A glutamate on one of the target's helices sat in the middle of this site, with aspartate-rich loops to one side and a patch of nonpolar side chains to the other. The target was a segment of microtubule-actin cross-linking factor 1 (MACF1), and the binder was a 121-residue nanobody. Every structure and binding effect described here was computed rather than measured.

Target sequence: GPGGHMANFDFDVWRKKYMRWMNHKKSRVMDFFRRIDKDQDGKITRQEFIDGILASKFPTTKLEMTAVADIFDRDGDGYIDYYEFVAALHP

Starting nanobody: QVQLQESGGGLVQAGGSLRLSCAASRSGFTLRTVNWYRQPPGMQRELVATINKAGNTNYADSVKGRFTISRDRARNTVYLQMNSLKPEDTGVYYCNADLREIYSLRLYDYWGQGTQVTVSS

Co-folded model of the target and the binder:
Amino acid sequence: GPGGHMANFDFDVWRKKYMRWMNHKKSRVMDFFRRIDKDQDGKITRQEFIDGILASKFPTTKLEMTAVADIFDRDGDGYIDYYEFVAALHP
Amino acid sequence: QVQLQESGGGLVQAGGSLRLSCAASRSGFTLRTVNWYRQPPGMQRELVATINKAGNTNYADSVKGRFTISRDRARNTVYLQMNSLKPEDTGVYYCNADLREIYSLRLYDYWGQGTQVTVSS
Repeated sequence: GPGGHMANFDFDVWRKKYMRWMNHKKSRVMDFFRRIDKDQDGKITRQEFIDGILASKFPTTKLEMTAVADIFDRDGDGYIDYYEFVAALHP
Repeated sequence: QVQLQESGGGLVQAGGSLRLSCAASRSGFTLRTVNWYRQPPGMQRELVATINKAGNTNYADSVKGRFTISRDRARNTVYLQMNSLKPEDTGVYYCNADLREIYSLRLYDYWGQGTQVTVSS
């Protein structure tokens, strides 16, 4: 279907790469998403989530970002609770 | 293992207010959709309010305008603010939530043990 599906996507591998990259940038993930979240309610749209990380130039693909977004927007309501996402980065 | 814990119940006079809280009993779980139910004495449990992952809310007609469900994502806690309480609001209040286990990303549907709310006239 549109957007594709990664049959073997490994979130644990992806999150470790993302955390190392953010640490090397000296950027905090929570602060990054707070800047996107204009009403400061702890949620952003699925599109803001995907576009935000892609625009940050973290070496990832749109297909990988779709897979990550699917994990955190499983019910398909179009929003990402980025507090939940950040918690999942620090198991 | 993990449970939902309600708190904030008690005895209050009609017209008063209470704030109930619902949280996971230990770290490592996030609350997603949360529902508050109440069970009046001798009656069936009934839905009072719900808040989904995105923060959208719904209320039973009997409580609209008086009760507010809200979420504090930093504290991983959902609240039910109950204002203008009436004797008919008396009952045991239960939270029911969709919990996400952080490491496994598994989802669980759990019920709390309940907290008593008694509204005297």

Residues are numbered sequentially along each chain, without an antibody numbering scheme. Each round made swaps in the nanobody and was compared with the baseline, the best design up to that point.

## Round 1: A54R and L105I

The binder's Ala54, in CDR2, hydrogen-bonded through its backbone to the target's Lys43 and lay against Tyr79. Its Leu105, in CDR3, rested on the target's Phe11 and Phe72. Together, A54R and L105I reduced predicted binding. The variant could not be placed reliably on the target, so its contacts were unknown. Arginine beside Lys43 or a differently branched side chain against the phenylalanines could each have been responsible.

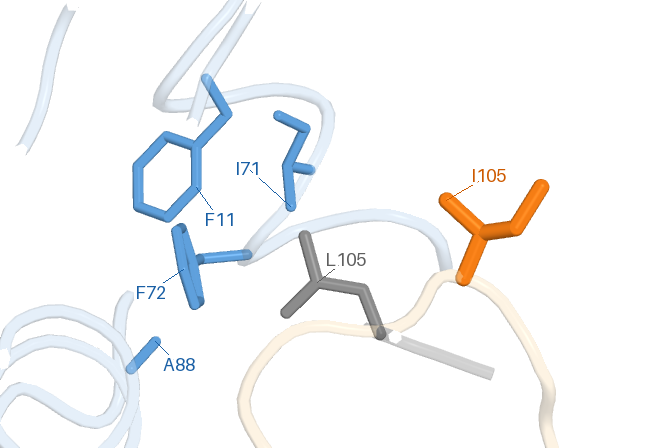
L105I laid onto the earlier design's pose near Phe11, Ile71, Phe72 and Ala88, with the old side chain gray, the new one orange and target residues blue. These views use one predicted model apiece and draw its polar contacts as dashes; the text goes by what most predictions agree on, which may be fewer bonds.

## Round 2: L107F

Leu107, in the binder's CDR3, leaned on the target's Arg74. The predicted affinity of the L107F variant came out behind the baseline, and no dependable binding arrangement emerged. Aromatic rings can stack well on arginine, but this space may have suited the smaller, more flexible leucine.

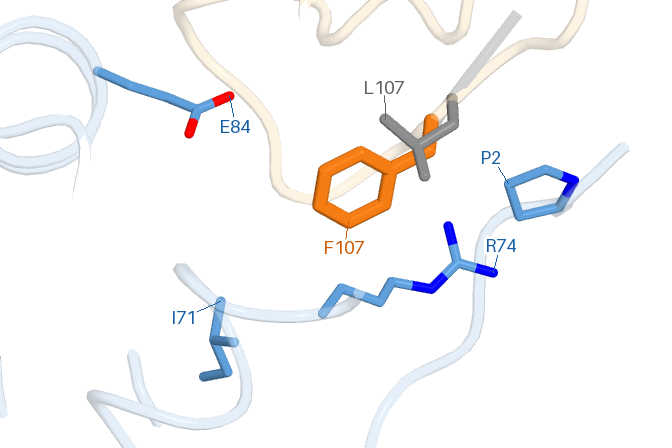
L107F with the target's Ile71, Arg74 and Glu84.

## Round 3: Y103F

The binder's Tyr103, also in CDR3, sat against Pro91 at the target's C-terminus. The computed consequence of Y103F was weakened binding, with an uncertain placement. Only a hydroxyl had been removed, and it had no identified hydrogen bond to the target, so the contacts did not explain the loss.

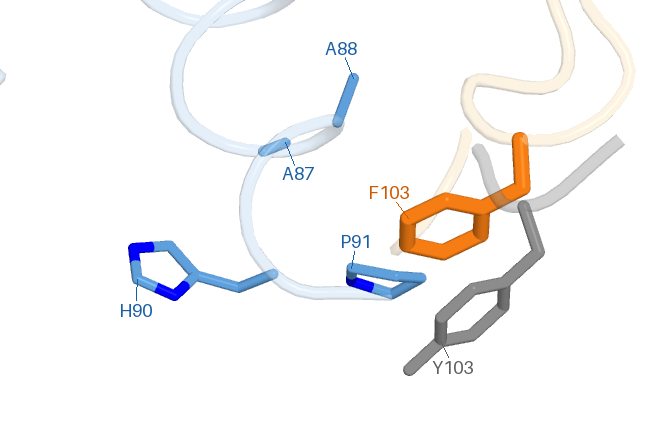
Y103F with the target's Ala87, Ala88, His90 and Pro91.

## Round 4: A54W

A54W put the largest side chain in place of the binder alanine next to the target's Lys43 and Tyr79. Its predicted effect was to reduce binding, and the complex was left unresolved. A residue that bonds through its backbone must approach closely, which probably left little room for an indole ring.

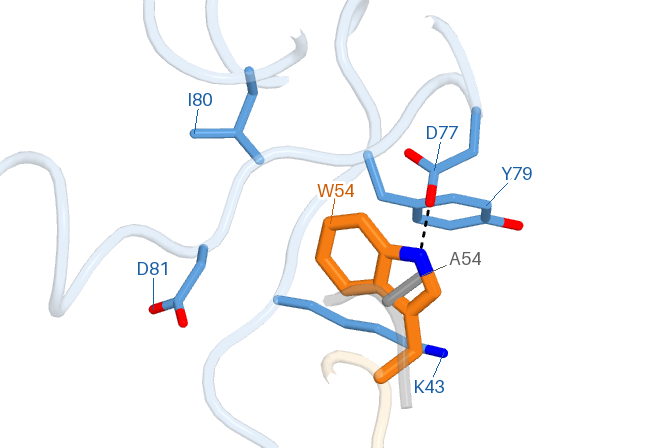
A54W with the target's Lys43, Asp77, Tyr79 and Asp81.

## Round 5: K53T

The binder's Lys53, in CDR2, formed salt bridges with the target's Asp73 and Asp77 and hydrogen bonds to the backbone of Phe72 and Tyr79. In modelled affinity, K53T fell behind the baseline. No trustworthy structure resulted, but threonine plausibly lacked both the reach and the positive charge that suited this acidic loop.

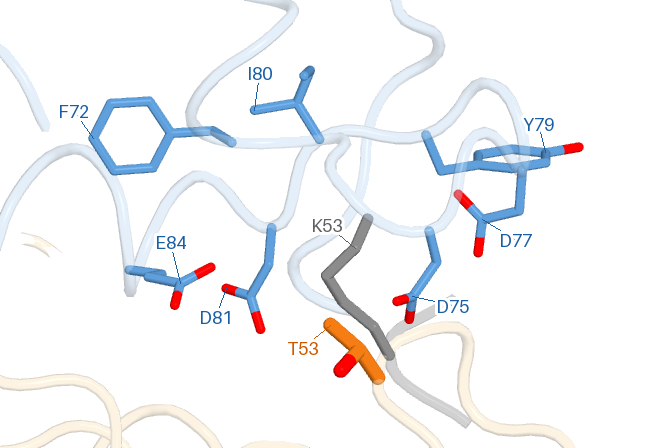
K53T with the target's Phe72, Asp75, Asp77, Tyr79 and Glu84.

## Round 6: G55K

Gly55, in the binder's CDR2, only grazed the target's Lys43. G55K led to weaker predicted binding and no settled position on the target. The new lysine may have been repelled by Lys43, or the loop may have needed glycine's backbone freedom.

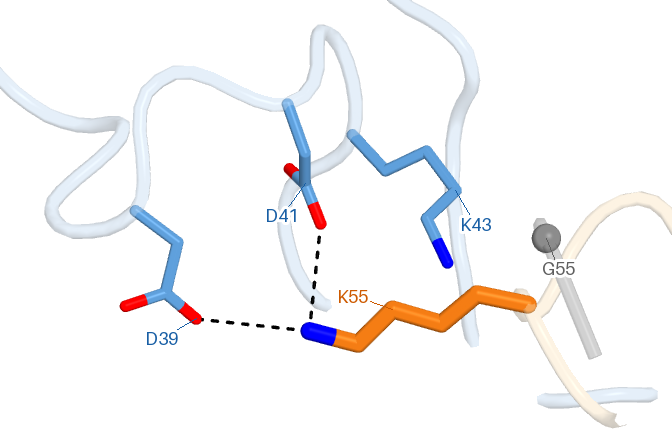
G55K with the target's Asp39, Asp41 and Lys43.

## Round 7: R32H and Y103M

The binder's Arg32, in CDR1, made a salt bridge with the target's central glutamate, Glu84, while its Tyr103 touched Pro91. R32H and Y103M together improved predicted binding, and the variant became the baseline.

His32 hydrogen-bonded to Glu84 and packed against it, and Met103 kept the Pro91 contact. Elsewhere, the binder's Lys53 lost its salt bridges to Asp73 and Asp77, Ala54 met Asp77, and framework Arg73 came up against the target's similarly charged Lys43. Histidine may have eased the crowding of positive charge around Glu84, which the binder's Arg100 also engaged, but neither swap could be credited alone.

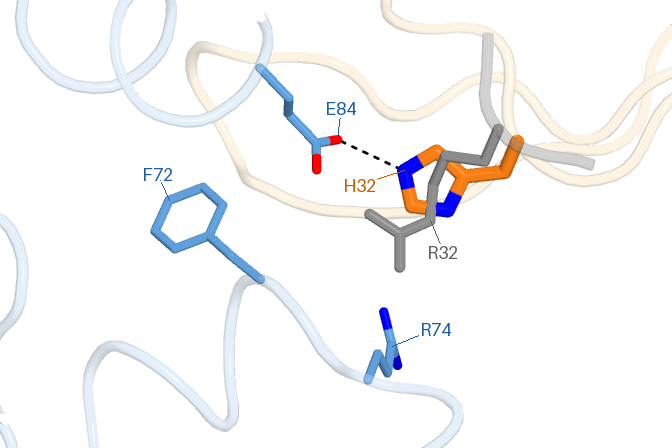
R32H with the target's Phe72, Arg74 and Glu84.

## Round 8: H32R and R100L

The binder's His32 was hydrogen-bonded to Glu84. Arg100, in CDR3, formed a salt bridge with that glutamate, packed on the target's Ile71 and hydrogen-bonded to its backbone, all close to the positive Arg74. With H32R and R100L, predicted affinity came out behind the baseline.

The restored Arg32 paired with Glu84 but also lay near Arg74. Leu100 merely rested on Glu84 and lost hold of Ile71. The binder's Lys53 regained its aspartate salt bridges, and Thr30 gained a hydrogen bond to Glu84. These additions evidently did not compensate for losing Arg100, His32 or both.

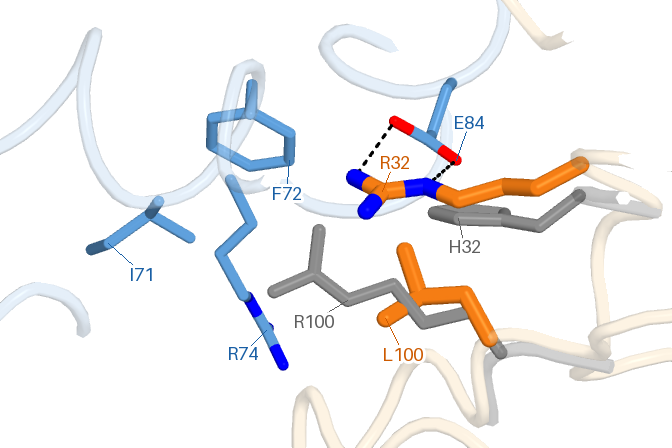
R100L and H32R with the target's Ile71, Phe72, Arg74 and Glu84.

## Round 9: R100K

R100K kept the positive charge on the binder residue that linked the target's Ile71 backbone to Glu84. The predicted consequence was greatly weakened binding, without a reliable model of the complex. Arginine's broad guanidinium group can donate hydrogen bonds in several directions, and lysine's shorter side chain probably could not serve both partners. Leucine had at least yielded a defined complex, though with Arg32 present to pair with Glu84.

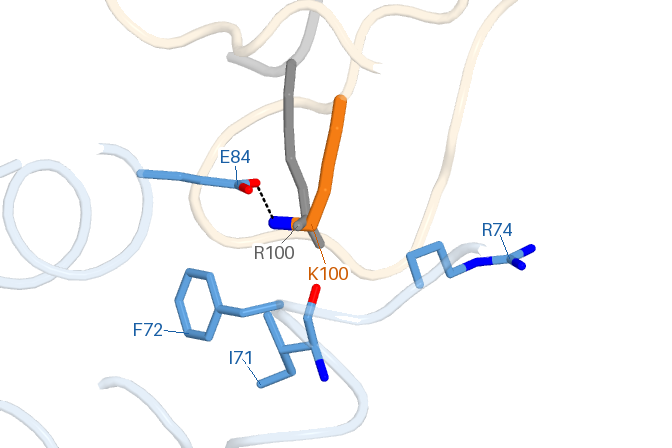
R100K with the target's Ile71, Phe72, Arg74 and Glu84.

## Round 10: R100K and L105F

Here R100K again replaced the binder's link to Ile71 and Glu84, and L105F enlarged the leucine facing the target's Phe11. The pair sharply reduced predicted binding and gave no credible placement. Since R100K had done much the same alone, the round showed only that phenylalanine did not rescue it.

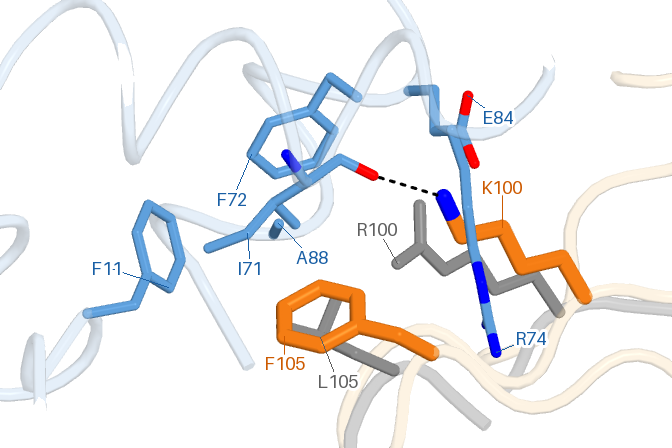
L105F and R100K with the target's Phe11, Ile71, Phe72, Arg74 and Glu84.

## Round 11: R100K and I102N

The same Arg100 swap was combined with I102N, at a CDR3 isoleucine that covered the target's Ala87, Ala88 and Pro91. Computed affinity came out far behind the baseline, and the binder's position was again uncertain. A polar amide seemed a poor match for that nonpolar surface, but its effect could not be separated from that of R100K.

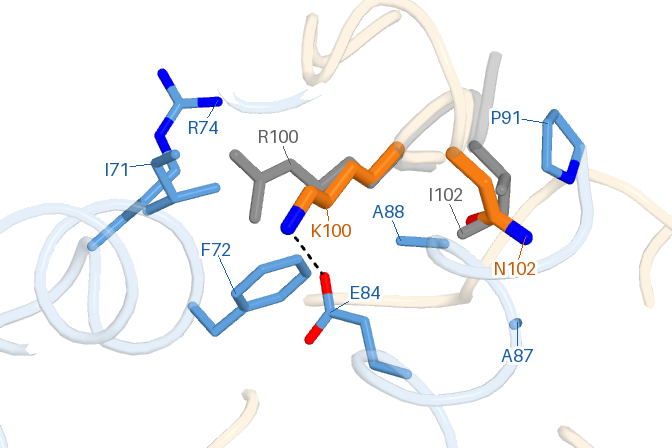
R100K and I102N with the target's Ile71, Glu84, Ala87, Ala88 and Pro91.

## Round 12: A54L

In this baseline, the binder's Ala54 retained its backbone bond to the target's Lys43 and touched Asp77. A54L brought weaker predicted binding and no clear structure. Arginine, tryptophan and leucine had now all appeared here in losing variants, suggesting a limit on size, although arginine was never tested alone.

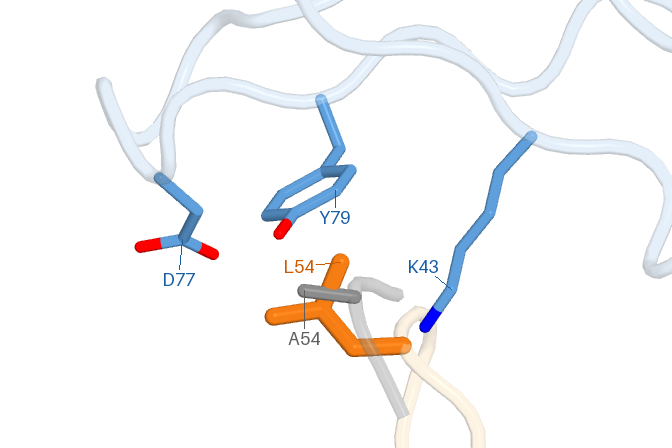
A54L with the target's Lys43, Asp77 and Tyr79.

## Round 13: K53E

By now the binder's Lys53 made only glancing contact with the target's Asp81 and Glu84. K53E reduced predicted binding severely, leaving no dependable complex. Such light contacts could hardly account for this, but charge acts at a distance, and the surrounding carboxylates probably repelled glutamate. That fitted the milder loss with neutral threonine, albeit from an earlier baseline.

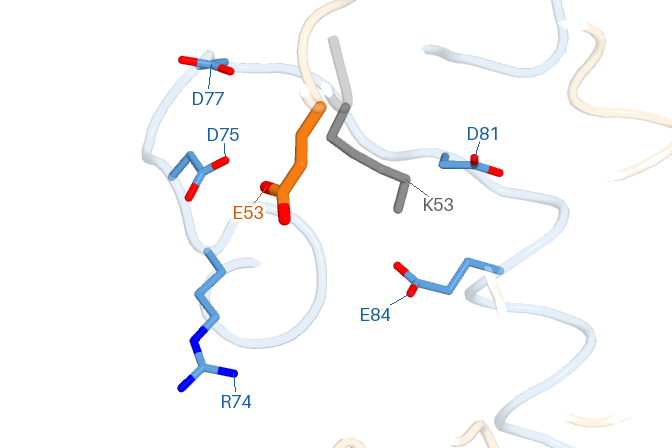
K53E laid onto the earlier design's pose near the target's Asp75, Asp77, Asp81 and Glu84.

## Round 14: T30Y and M103V

The binder's Thr30, in CDR1, lay against the target's Glu84, and its Met103 against Pro91. The predicted affinity of the variant with T30Y and M103V came out ahead, making it the new baseline.

Tyr30 hydrogen-bonded to the target's Asp81 and spread across Asp81, Tyr83 and Glu84, whereas Val103 hardly reached Pro91. The binder's Ala54 stopped packing on Asp77, as did Arg100 on Ile71. The tyrosine's wider footprint was the likelier source of the gain, though the swaps were not tested separately.

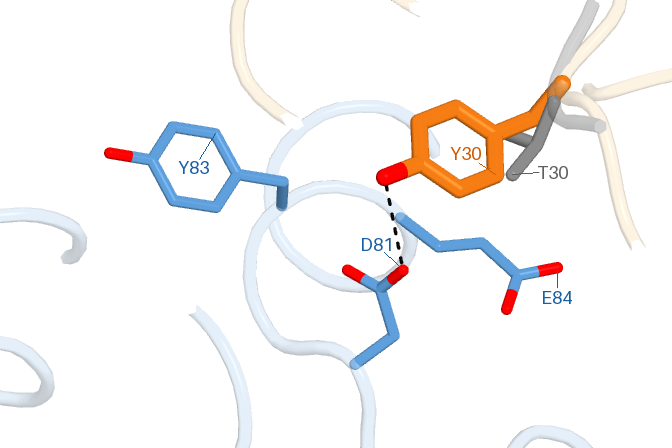
T30Y with the target's Asp81, Tyr83 and Glu84.

## Round 15: L105V

The binder's Leu105 now nestled against the target's Phe11 and Ile71. The modelled consequence of L105V was much weaker binding, with no convincing placement. Valine is shorter and branches nearer the backbone, so it probably could not fill this hydrophobic patch. The earlier isoleucine and phenylalanine variants were consistent with a need for leucine's shape, but both carried other swaps.

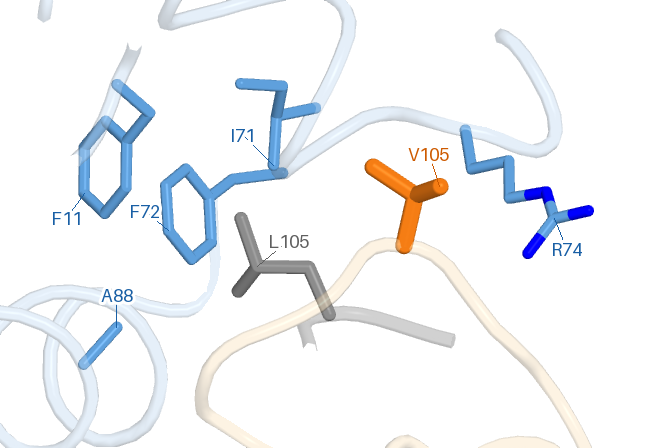
L105V with the target's Phe11, Ile71, Phe72 and Ala88.

## Round 16: I102M

The binder's Ile102 still lay across the target's Ala87, Ala88 and Pro91. I102M improved predicted binding and was carried forward.

Met102 touched the same residues. Around it, the binder's Val103 settled onto Pro91, Arg100 packed on Ile71 again, and Lys53 moved against Glu84. A flexible, unbranched side chain may have let CDR3 sit more snugly while keeping the surface covered.

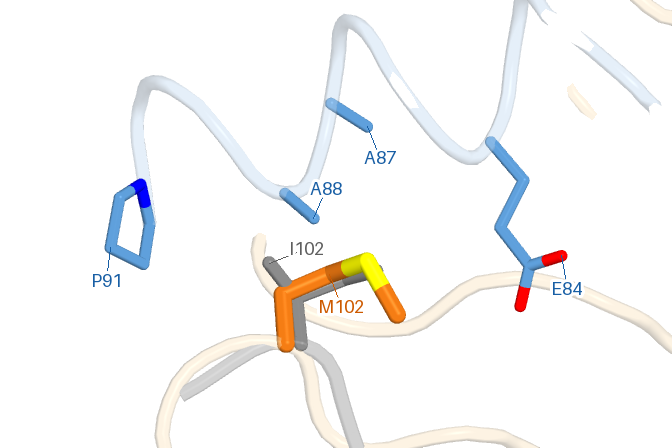
I102M with the target's Glu84, Ala87, Ala88 and Pro91.

## The resulting design

The best design came from round 16 and differed from the start by T30Y, R32H, I102M and Y103V. It was predicted to bind far better than the starting nanobody, with a confidently modelled interface.

Final nanobody: QVQLQESGGGLVQAGGSLRLSCAASRSGFYLHTVNWYRQPPGMQRELVATINKAGNTNYADSVKGRFTISRDRARNTVYLQMNSLKPEDTGVYYCNADLREMVSLRLYDYWGQGTQVTVSS

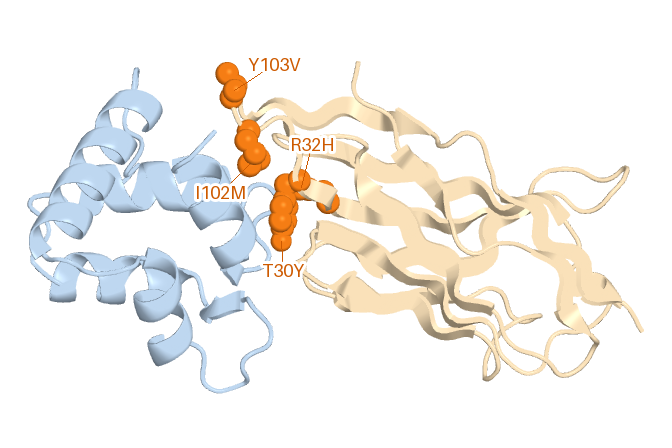
The whole final complex, with the target pale blue, the binder pale orange and the side chains that differ from the start as orange spheres.

## What this target wants

The predictions favored a binder built around the target's Glu84, with Arg100 linking it to the Ile71 backbone and Lys53 supplying further positive charge. His32 and Tyr30 added hydrogen bonds to Glu84 and Asp81 respectively, though each arrived with a second swap. In the framework, Arg73 paired with the target's Asp81 and bonded to the Asp41 backbone, while Ala74 rested on Tyr83. Neither framework position was varied.

On the nonpolar side, the models preferred a closely fitting CDR3: methionine at 102 over the target's Ala87, Ala88 and Pro91, leucine at 105 against Phe11 and Ile71, and leucine at 107 along Arg74. Position 103 accepted methionine or valine in improved designs, although phenylalanine did worse than the original tyrosine.

The predictions argued against bulk at binder position 54, lysine at 55, a neutral or especially an acidic residue at 53, and a ring at 107. They also disfavored the seemingly conservative R100K and L105V, suggesting that these positions needed a particular shape as well as the matching charge or hydrophobicity.